# Minibinder variants against ribonuclease VapC

Target, bacterial ribonuclease VapC: MYLLDTDILSNIAKRTPSTALVAKLASVPQEAQFTSSITLGEMIYGAYKLQTHTTLLLDRLEKALLPNLPVLPFDGDAARRYGEMRAELERQGTPLGEADLRIGAIALSRGLTVVTGNIRHFQRIPGLPVENWLEA

Starting minibinder: GPRKRAAIREASELLRQLAFYQRLKEVQPYFAAIAAVDAGKITLSLEALREIVRDLREFRASLPEEVLQDGF

Every structure and every effect on binding described here is computed rather than measured.

## The binder's tail and central loop

The first design makes the substitution V67->E in the binder's C-terminal tail, where valine lies against target L56 and R60 and its backbone hydrogen bonds to R60. Incorporating it is predicted to boost affinity. Glutamate keeps these contacts but brings a like charge near target D59, so the contacts do not explain the gain. This design becomes the baseline, the best sequence so far and the one to which further substitutions are applied.

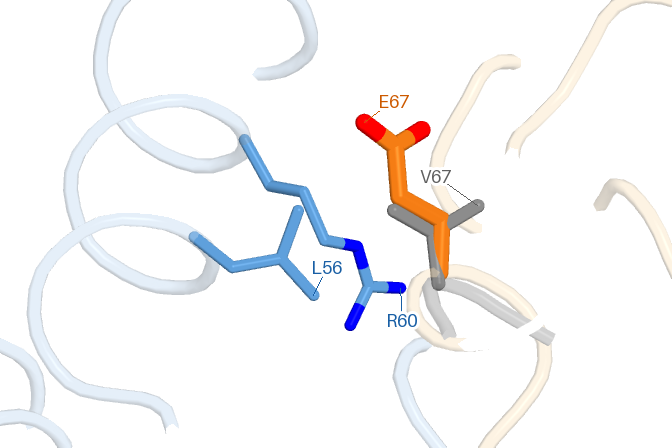
Binder V67->E beside target L56 and R60, with the old side chain gray, the new one orange and target residues blue. Only one of the repeated predictions is pictured each time, with dashes for its possible hydrogen bonds; only those that persist from model to model count as bonds in the text.

F20->E changes the binder's central loop. The phenylalanine sits among target I12, A13, R60, L61, A64 and L65, and shares a backbone hydrogen bond with I12. The variant is predicted to be a far worse binder than the baseline. It cannot be placed reliably on the target, probably because a charged group suits this largely hydrophobic pocket much less than an aromatic ring does.

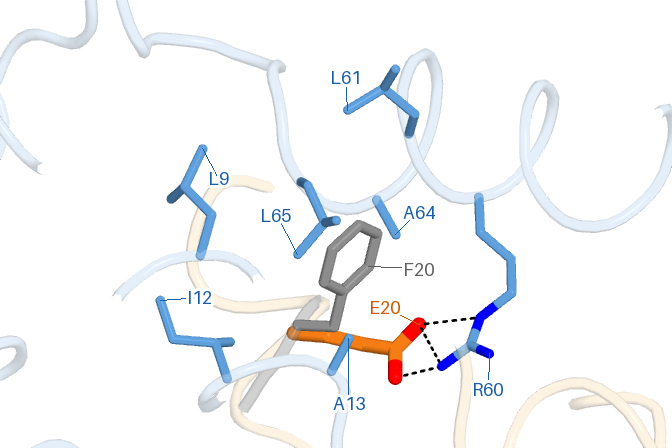
Binder F20->E among target I12, A13, L61, A64 and L65.

E67->W replaces the tail glutamate that touches target L56 and R60. Under this substitution, predicted binding is essentially unaffected, and the baseline keeps E67. Tryptophan lies against target D59, R60 and K63 and retains the backbone bond to R60, while binder F31 loses contact with target V22. Gains and losses may roughly cancel.

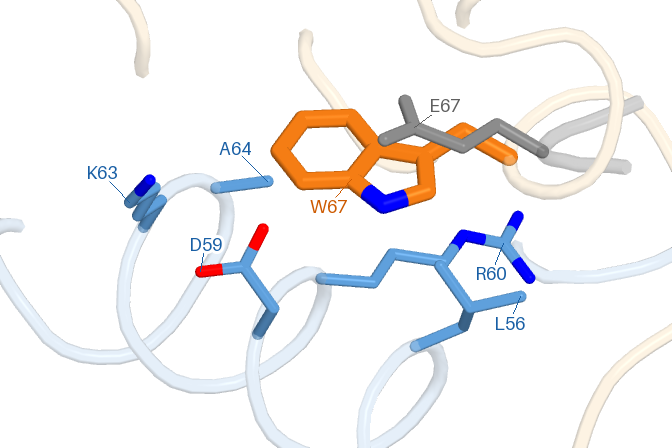
Binder E67->W near target L56, D59, R60 and K63.

The next design combines A35->I in the binder's second helix with E66->Y and F72->I in its tail. In the baseline, A35 touches target A26, E66 touches target L56, and F72 reaches target A13, M43, A47, L57 and L61. Together the substitutions are expected to reduce affinity, and none is kept. I35 still meets target A26, Y66 shifts to target L57, and I72 contacts target M43, G46 and L57. Binder E67 also leaves target L56. A less well seated tail could be responsible, though no single change can be blamed.

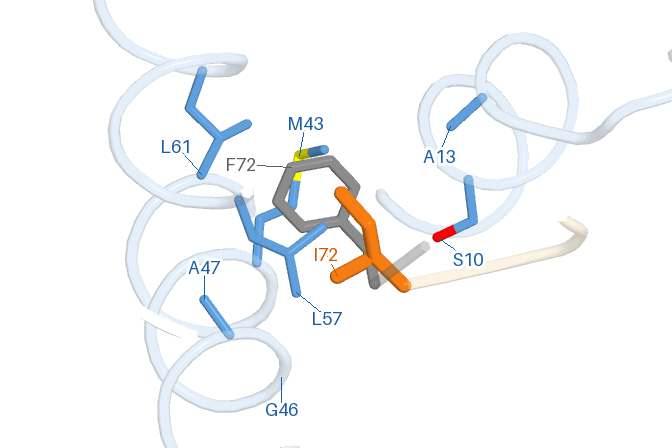
Binder F72->I with target A13, M43, G46, A47, L57 and L61.

Q22->P alters a central loop glutamine that rests on target L25 and hydrogen bonds to the backbone of target A26. This variant is modelled as a far worse binder than the baseline, with no dependable bound structure. Proline has no side-chain amide to make that bond, and its ring may also constrain the loop unfavorably.

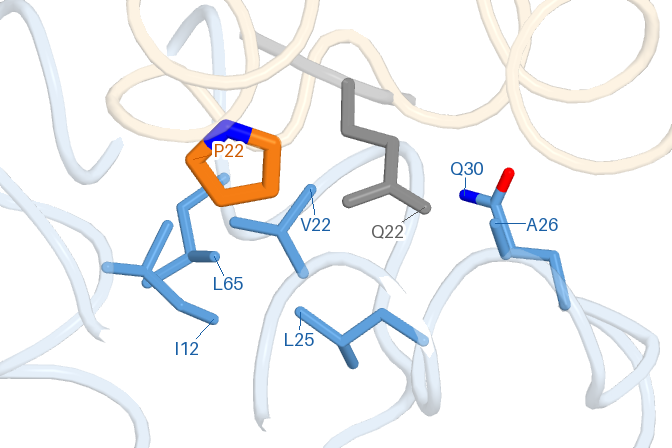
Binder Q22->P near target V22, L25, A26 and Q30.

## The binder's first helix and the loop beyond it

R16->M lies in the binder's first helix. The arginine touches target T16 and P17, with hydrogen bonds to the P17 backbone and to target T19. With methionine here, computed binding is better, and M16 joins E67 in the baseline. The new side chain gives up the hydrogen bonds and settles against target P17, T19 and V22. A flexible nonpolar chain plausibly suits this proline and valine surface better than a charged one.

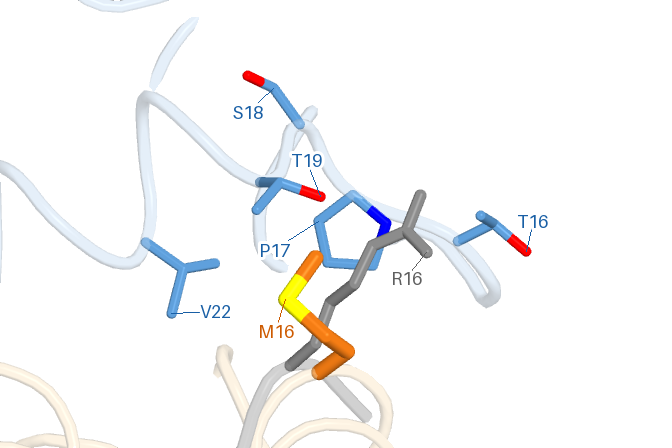
Binder R16->M beside target T16, P17, T19 and V22.

K25->P changes a binder loop residue that has no lasting contact with the target. Incorporating it is predicted to leave affinity about the same, and it is not carried forward. Proline makes no lasting contact either, and the loop appears to tolerate its rigidity at this point.

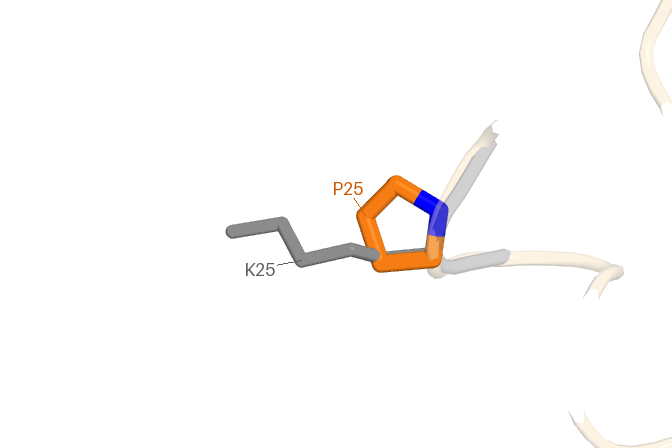
Binder K25->P, with no target residue close enough to be drawn.

Y21->F, L24->D and E67->L come together in one design. Binder Y21 and L24 both touch target A64, Y21 hydrogen bonds to target R60, and E67 lies along target L56 and R60. The variant is predicted to bind far worse than the baseline. F21 keeps its contact with target A64 but loses the hydrogen bond, D24 makes no sustained contact, and L67 packs much as glutamate does. The two losses in the central loop are plausible causes, but their effects are not separated.

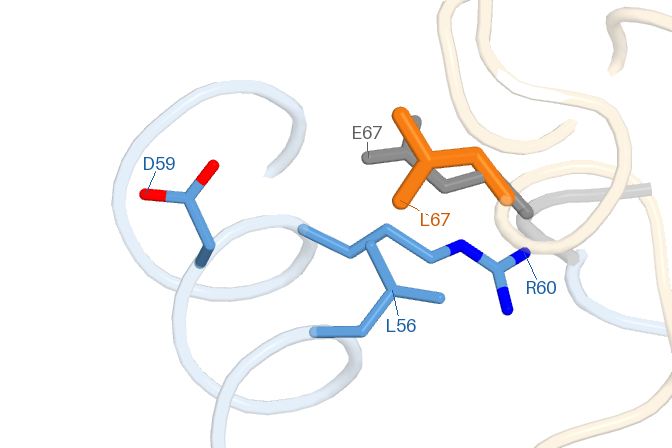
Binder E67->L beside target L56, D59 and R60.

## The target surface around I12, L25 and L65

F20->M puts methionine in place of the binder ring that sits between target I12 and A13 on one helix and R60, L61, A64 and L65 on another. Under this substitution, modelled binding is far worse, and no trustworthy complex emerges. Since methionine is also nonpolar, hydrophobicity alone seems insufficient; the pocket probably needs the ring's bulk and flat shape.

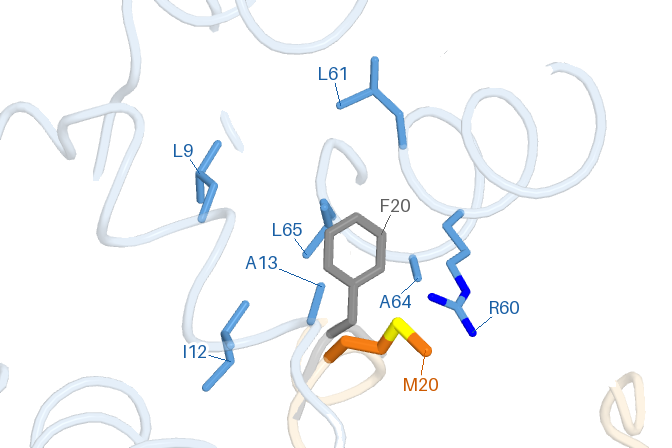
Binder F20->M among target L9, I12, A13, L61 and L65.

F20->K exchanges the same ring, with its contacts around target I12 and L61, for lysine. Incorporating it is expected to reduce affinity sharply. The binder's position becomes uncertain, consistent with the cost of losing the ring and pushing a charge into nonpolar surroundings.

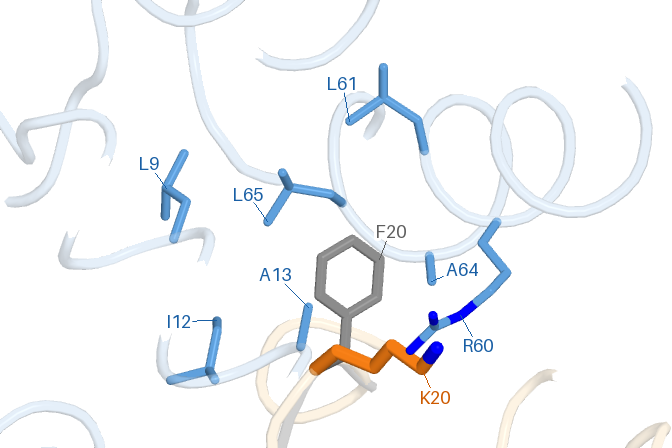
Binder F20->K, laid onto the earlier design's pose, with target I12, R60, L61 and L65.

F20->G removes that side chain from between the two target helices altogether. The glycine variant is computed to be a far worse binder than the baseline. The backbone hydrogen bond to target I12 survives, but all packing at position 20 is gone. Neighbors shift too: binder Y21 loses its bond to target R60, and binder R23 loses its hold on target N68. This suggests that the ring anchors the loop in a way the backbone bond cannot.

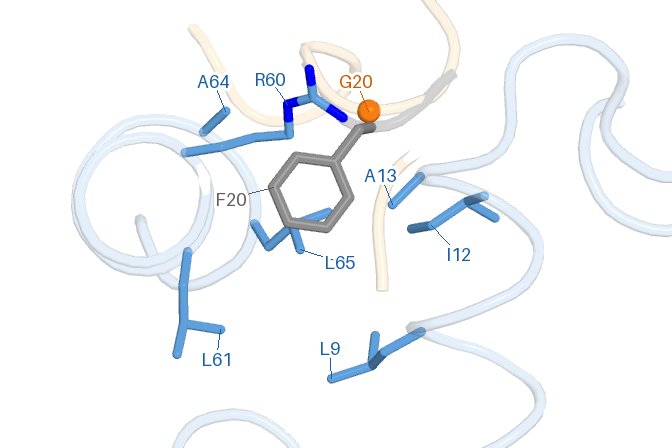
Binder F20->G with target I12, A13, R60, L61, A64 and L65.

Q22->N shortens the binder glutamine that touches target L25 and bonds to the backbone of target A26. With asparagine, predicted binding is far worse, and the bound arrangement is unresolved. The amide is still present, one methylene closer to the backbone. Taken with the proline result, this suggests that the position depends on glutamine's reach.

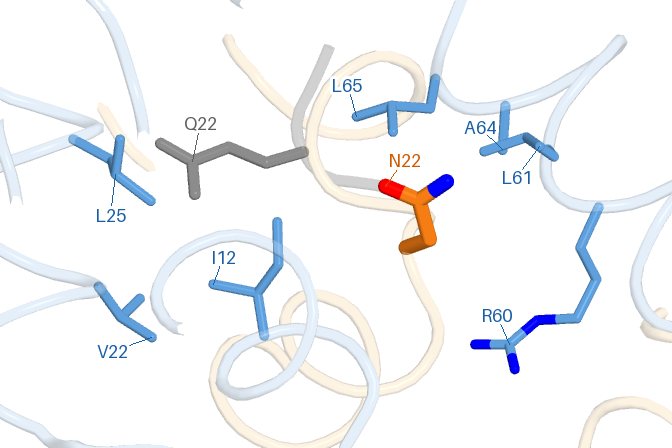
Binder Q22->N, laid onto the earlier design's pose, with target I12, V22, L25 and L65.

Another design joins F20->D with D70->N and F72->I. Binder F20 fills the pocket beside target I12, D70 touches target K14 and bonds to the backbone of target R15, and F72 meets target A13, M43, L57 and L61. Incorporating all three is predicted to reduce affinity greatly, leaving no reliable structure to inspect. The other position 20 variants suggest that losing this ring would suffice, although the tail changes may contribute.

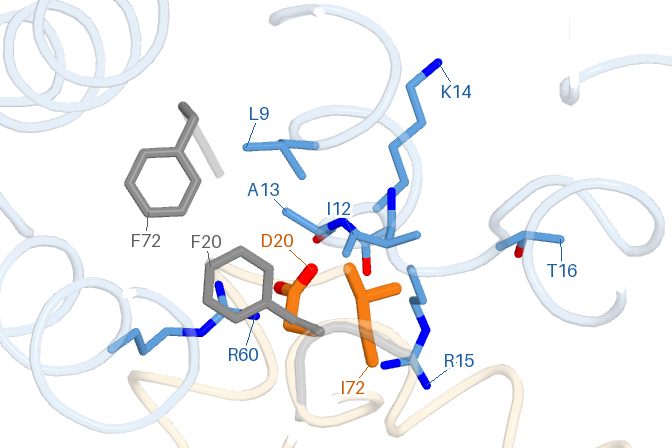
Binder F20->D and F72->I, laid onto the earlier design's pose, with target I12, A13, K14, R15 and R60.

## The target surface around Q30, Q33 and N68

R23->H, L24->S and Q69->Y are applied together. Binder R23 lies against target Q30, N68 and L69, hydrogen bonds to target Q33, and bonds through its backbone to N68. Binder L24 touches target A64, while Q69 only grazes target A13 and R60. The variant is modelled as a far worse binder than the baseline and finds no convincing placement. Changing adjacent contact residues may unseat the central loop, but the individual effects are unknown.

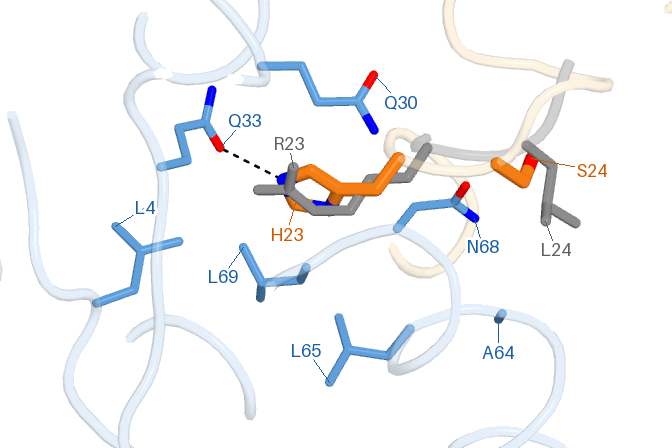
Binder R23->H and L24->S near target Q30, Q33, A64, N68 and L69.

The next design combines R23->W, A32->E and G71->E. Binder R23 occupies the site formed by target Q30, Q33, N68 and L69, whereas A32 just brushes target A26 and G71 skims target A13 and L57. Under these substitutions, predicted binding is worse, and the baseline stands. W23 keeps the hydrogen bonds to target Q33 and N68 and extends to target L9, I12 and L65. E32 remains peripheral, E71 meets target L57, and binder Y21 loses its bond to target R60. Placing acids beside nonpolar target residues may outweigh any benefit from the added packing.

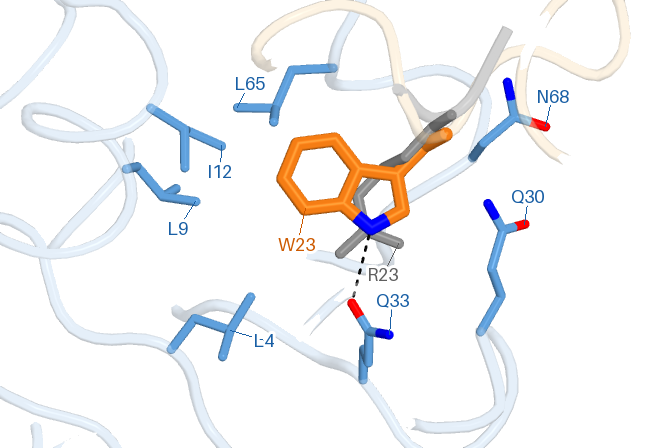
Binder R23->W among target L9, I12, Q30, Q33, L65 and N68.

R23->W is also combined with Q28->R and L68->F. Binder R23 starts from the same site by target Q33 and N68, Q28 in the second helix has marginal contact with target Q30, and L68 in the tail hardly reaches target R15. Incorporating this set is predicted to boost affinity greatly, and all three enter the baseline.

W23 nestles against target L9, I12, L25, Q30, N68 and L69, hydrogen bonds to Q33, and bonds through its backbone to Q30. R28 hydrogen bonds to the backbone of target L25 and V28, while F68 stays at the margin. Elsewhere, binder D70 gains a salt bridge to target R15 and F20 reaches target M43, although the hydrogen bonds from F20 to target I12 and from Y21 to target R60 disappear. The indole probably fills a hydrophobic recess while arginine engages carbonyls at the end of a target helix, but no variant isolates either contribution.

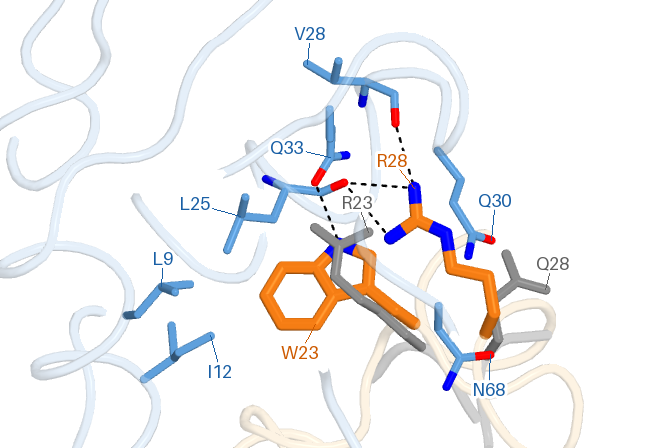
Binder R23->W and Q28->R with target L9, I12, L25, V28, Q30 and Q33.

## The target surface around P17 and V22

P2->E, M16->R and E66->S span both ends of the binder. P2 has no persistent target contact, M16 rests on target P17 and V22, and E66 touches target L56. This variant is predicted to be a far worse binder than the new baseline. E2 remains unengaged, and S66 only grazes target L56. R16 touches target T16 and bonds to the P17 backbone but leaves target V22. Binder F20 and W23 also lose target M43 and L9, respectively. The result fits the earlier preference for methionine, though the other substitutions may share the blame.

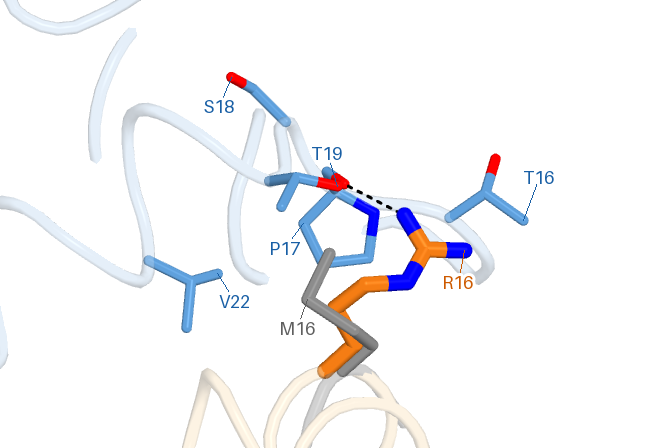
Binder M16->R beside target T16, P17, T19 and V22.

A19->V enlarges a small residue in the binder's central loop that touches target I12. Under this substitution, computed binding is far worse. Valine keeps target I12 and adds P17 and V22, so the contacts alone do not explain the drop. Its branched side chain may crowd a tight space or strain the loop next to binder F20.

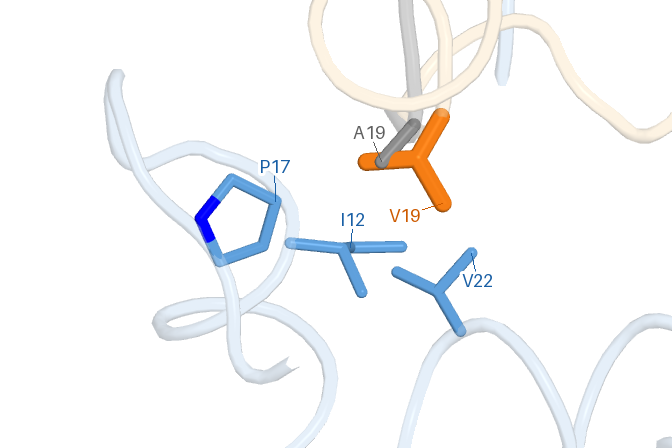
Binder A19->V with target I12, P17 and V22.

M16->Y, L24->E and D70->Q alter three separate contacts: M16 with target P17 and V22, L24 with target A64, and the salt bridge from D70 to target R15. Incorporating them is expected to reduce affinity steeply, and none is kept. Y16 lies on target T19 and V22, E24 trades its packing for a hydrogen bond to target N68, and Q70 moves to target H53. Binder E67 gains a salt bridge to target R60, which apparently cannot offset the combined losses.

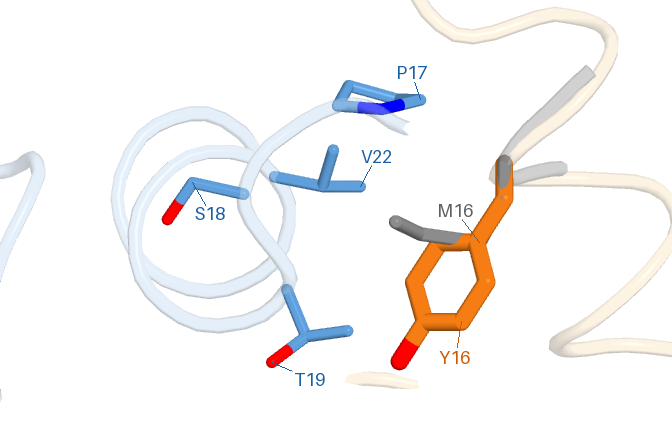
Binder M16->Y beside target P17, S18, T19 and V22.

## The interface as a whole

The best design overall carries R16->M, R23->W, Q28->R, V67->E and L68->F. It is predicted to bind far better than the starting minibinder, and its interface is modelled with confidence.

Final sequence: GPRKRAAIREASELLMQLAFYQWLKEVRPYFAAIAAVDAGKITLSLEALREIVRDLREFRASLPEEEFQDGF

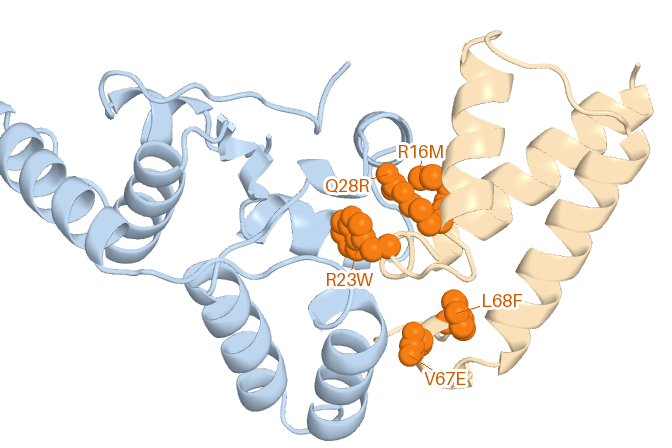
The whole final complex, with the target pale blue, the binder pale orange and side chains that differ from the start as orange spheres.

The predictions favor a binder whose central loop fits closely into the hydrophobic surface around target I12. Binder position 20 calls for phenylalanine, flanked by a small alanine at 19, and position 22 favors glutamine against target L25. At 16, methionine is preferred to arginine over target P17 and V22. The best combination also places tryptophan at 23, reaching target L9 and I12 while bonding to Q33, and arginine at 28 against the target backbone. Support for these two comes only from combined substitutions, as does the case for keeping binder Y21, L24, D70 and F72.

There is more freedom at binder position 25, which accepts proline, and at 67, where glutamate outranks valine and tryptophan does about as well as glutamate. The predictions argue against charged residues, methionine or glycine at 20, valine at 19, and proline or asparagine at 22. More tentatively, they disfavor polar replacements for L24 and isoleucine at 72.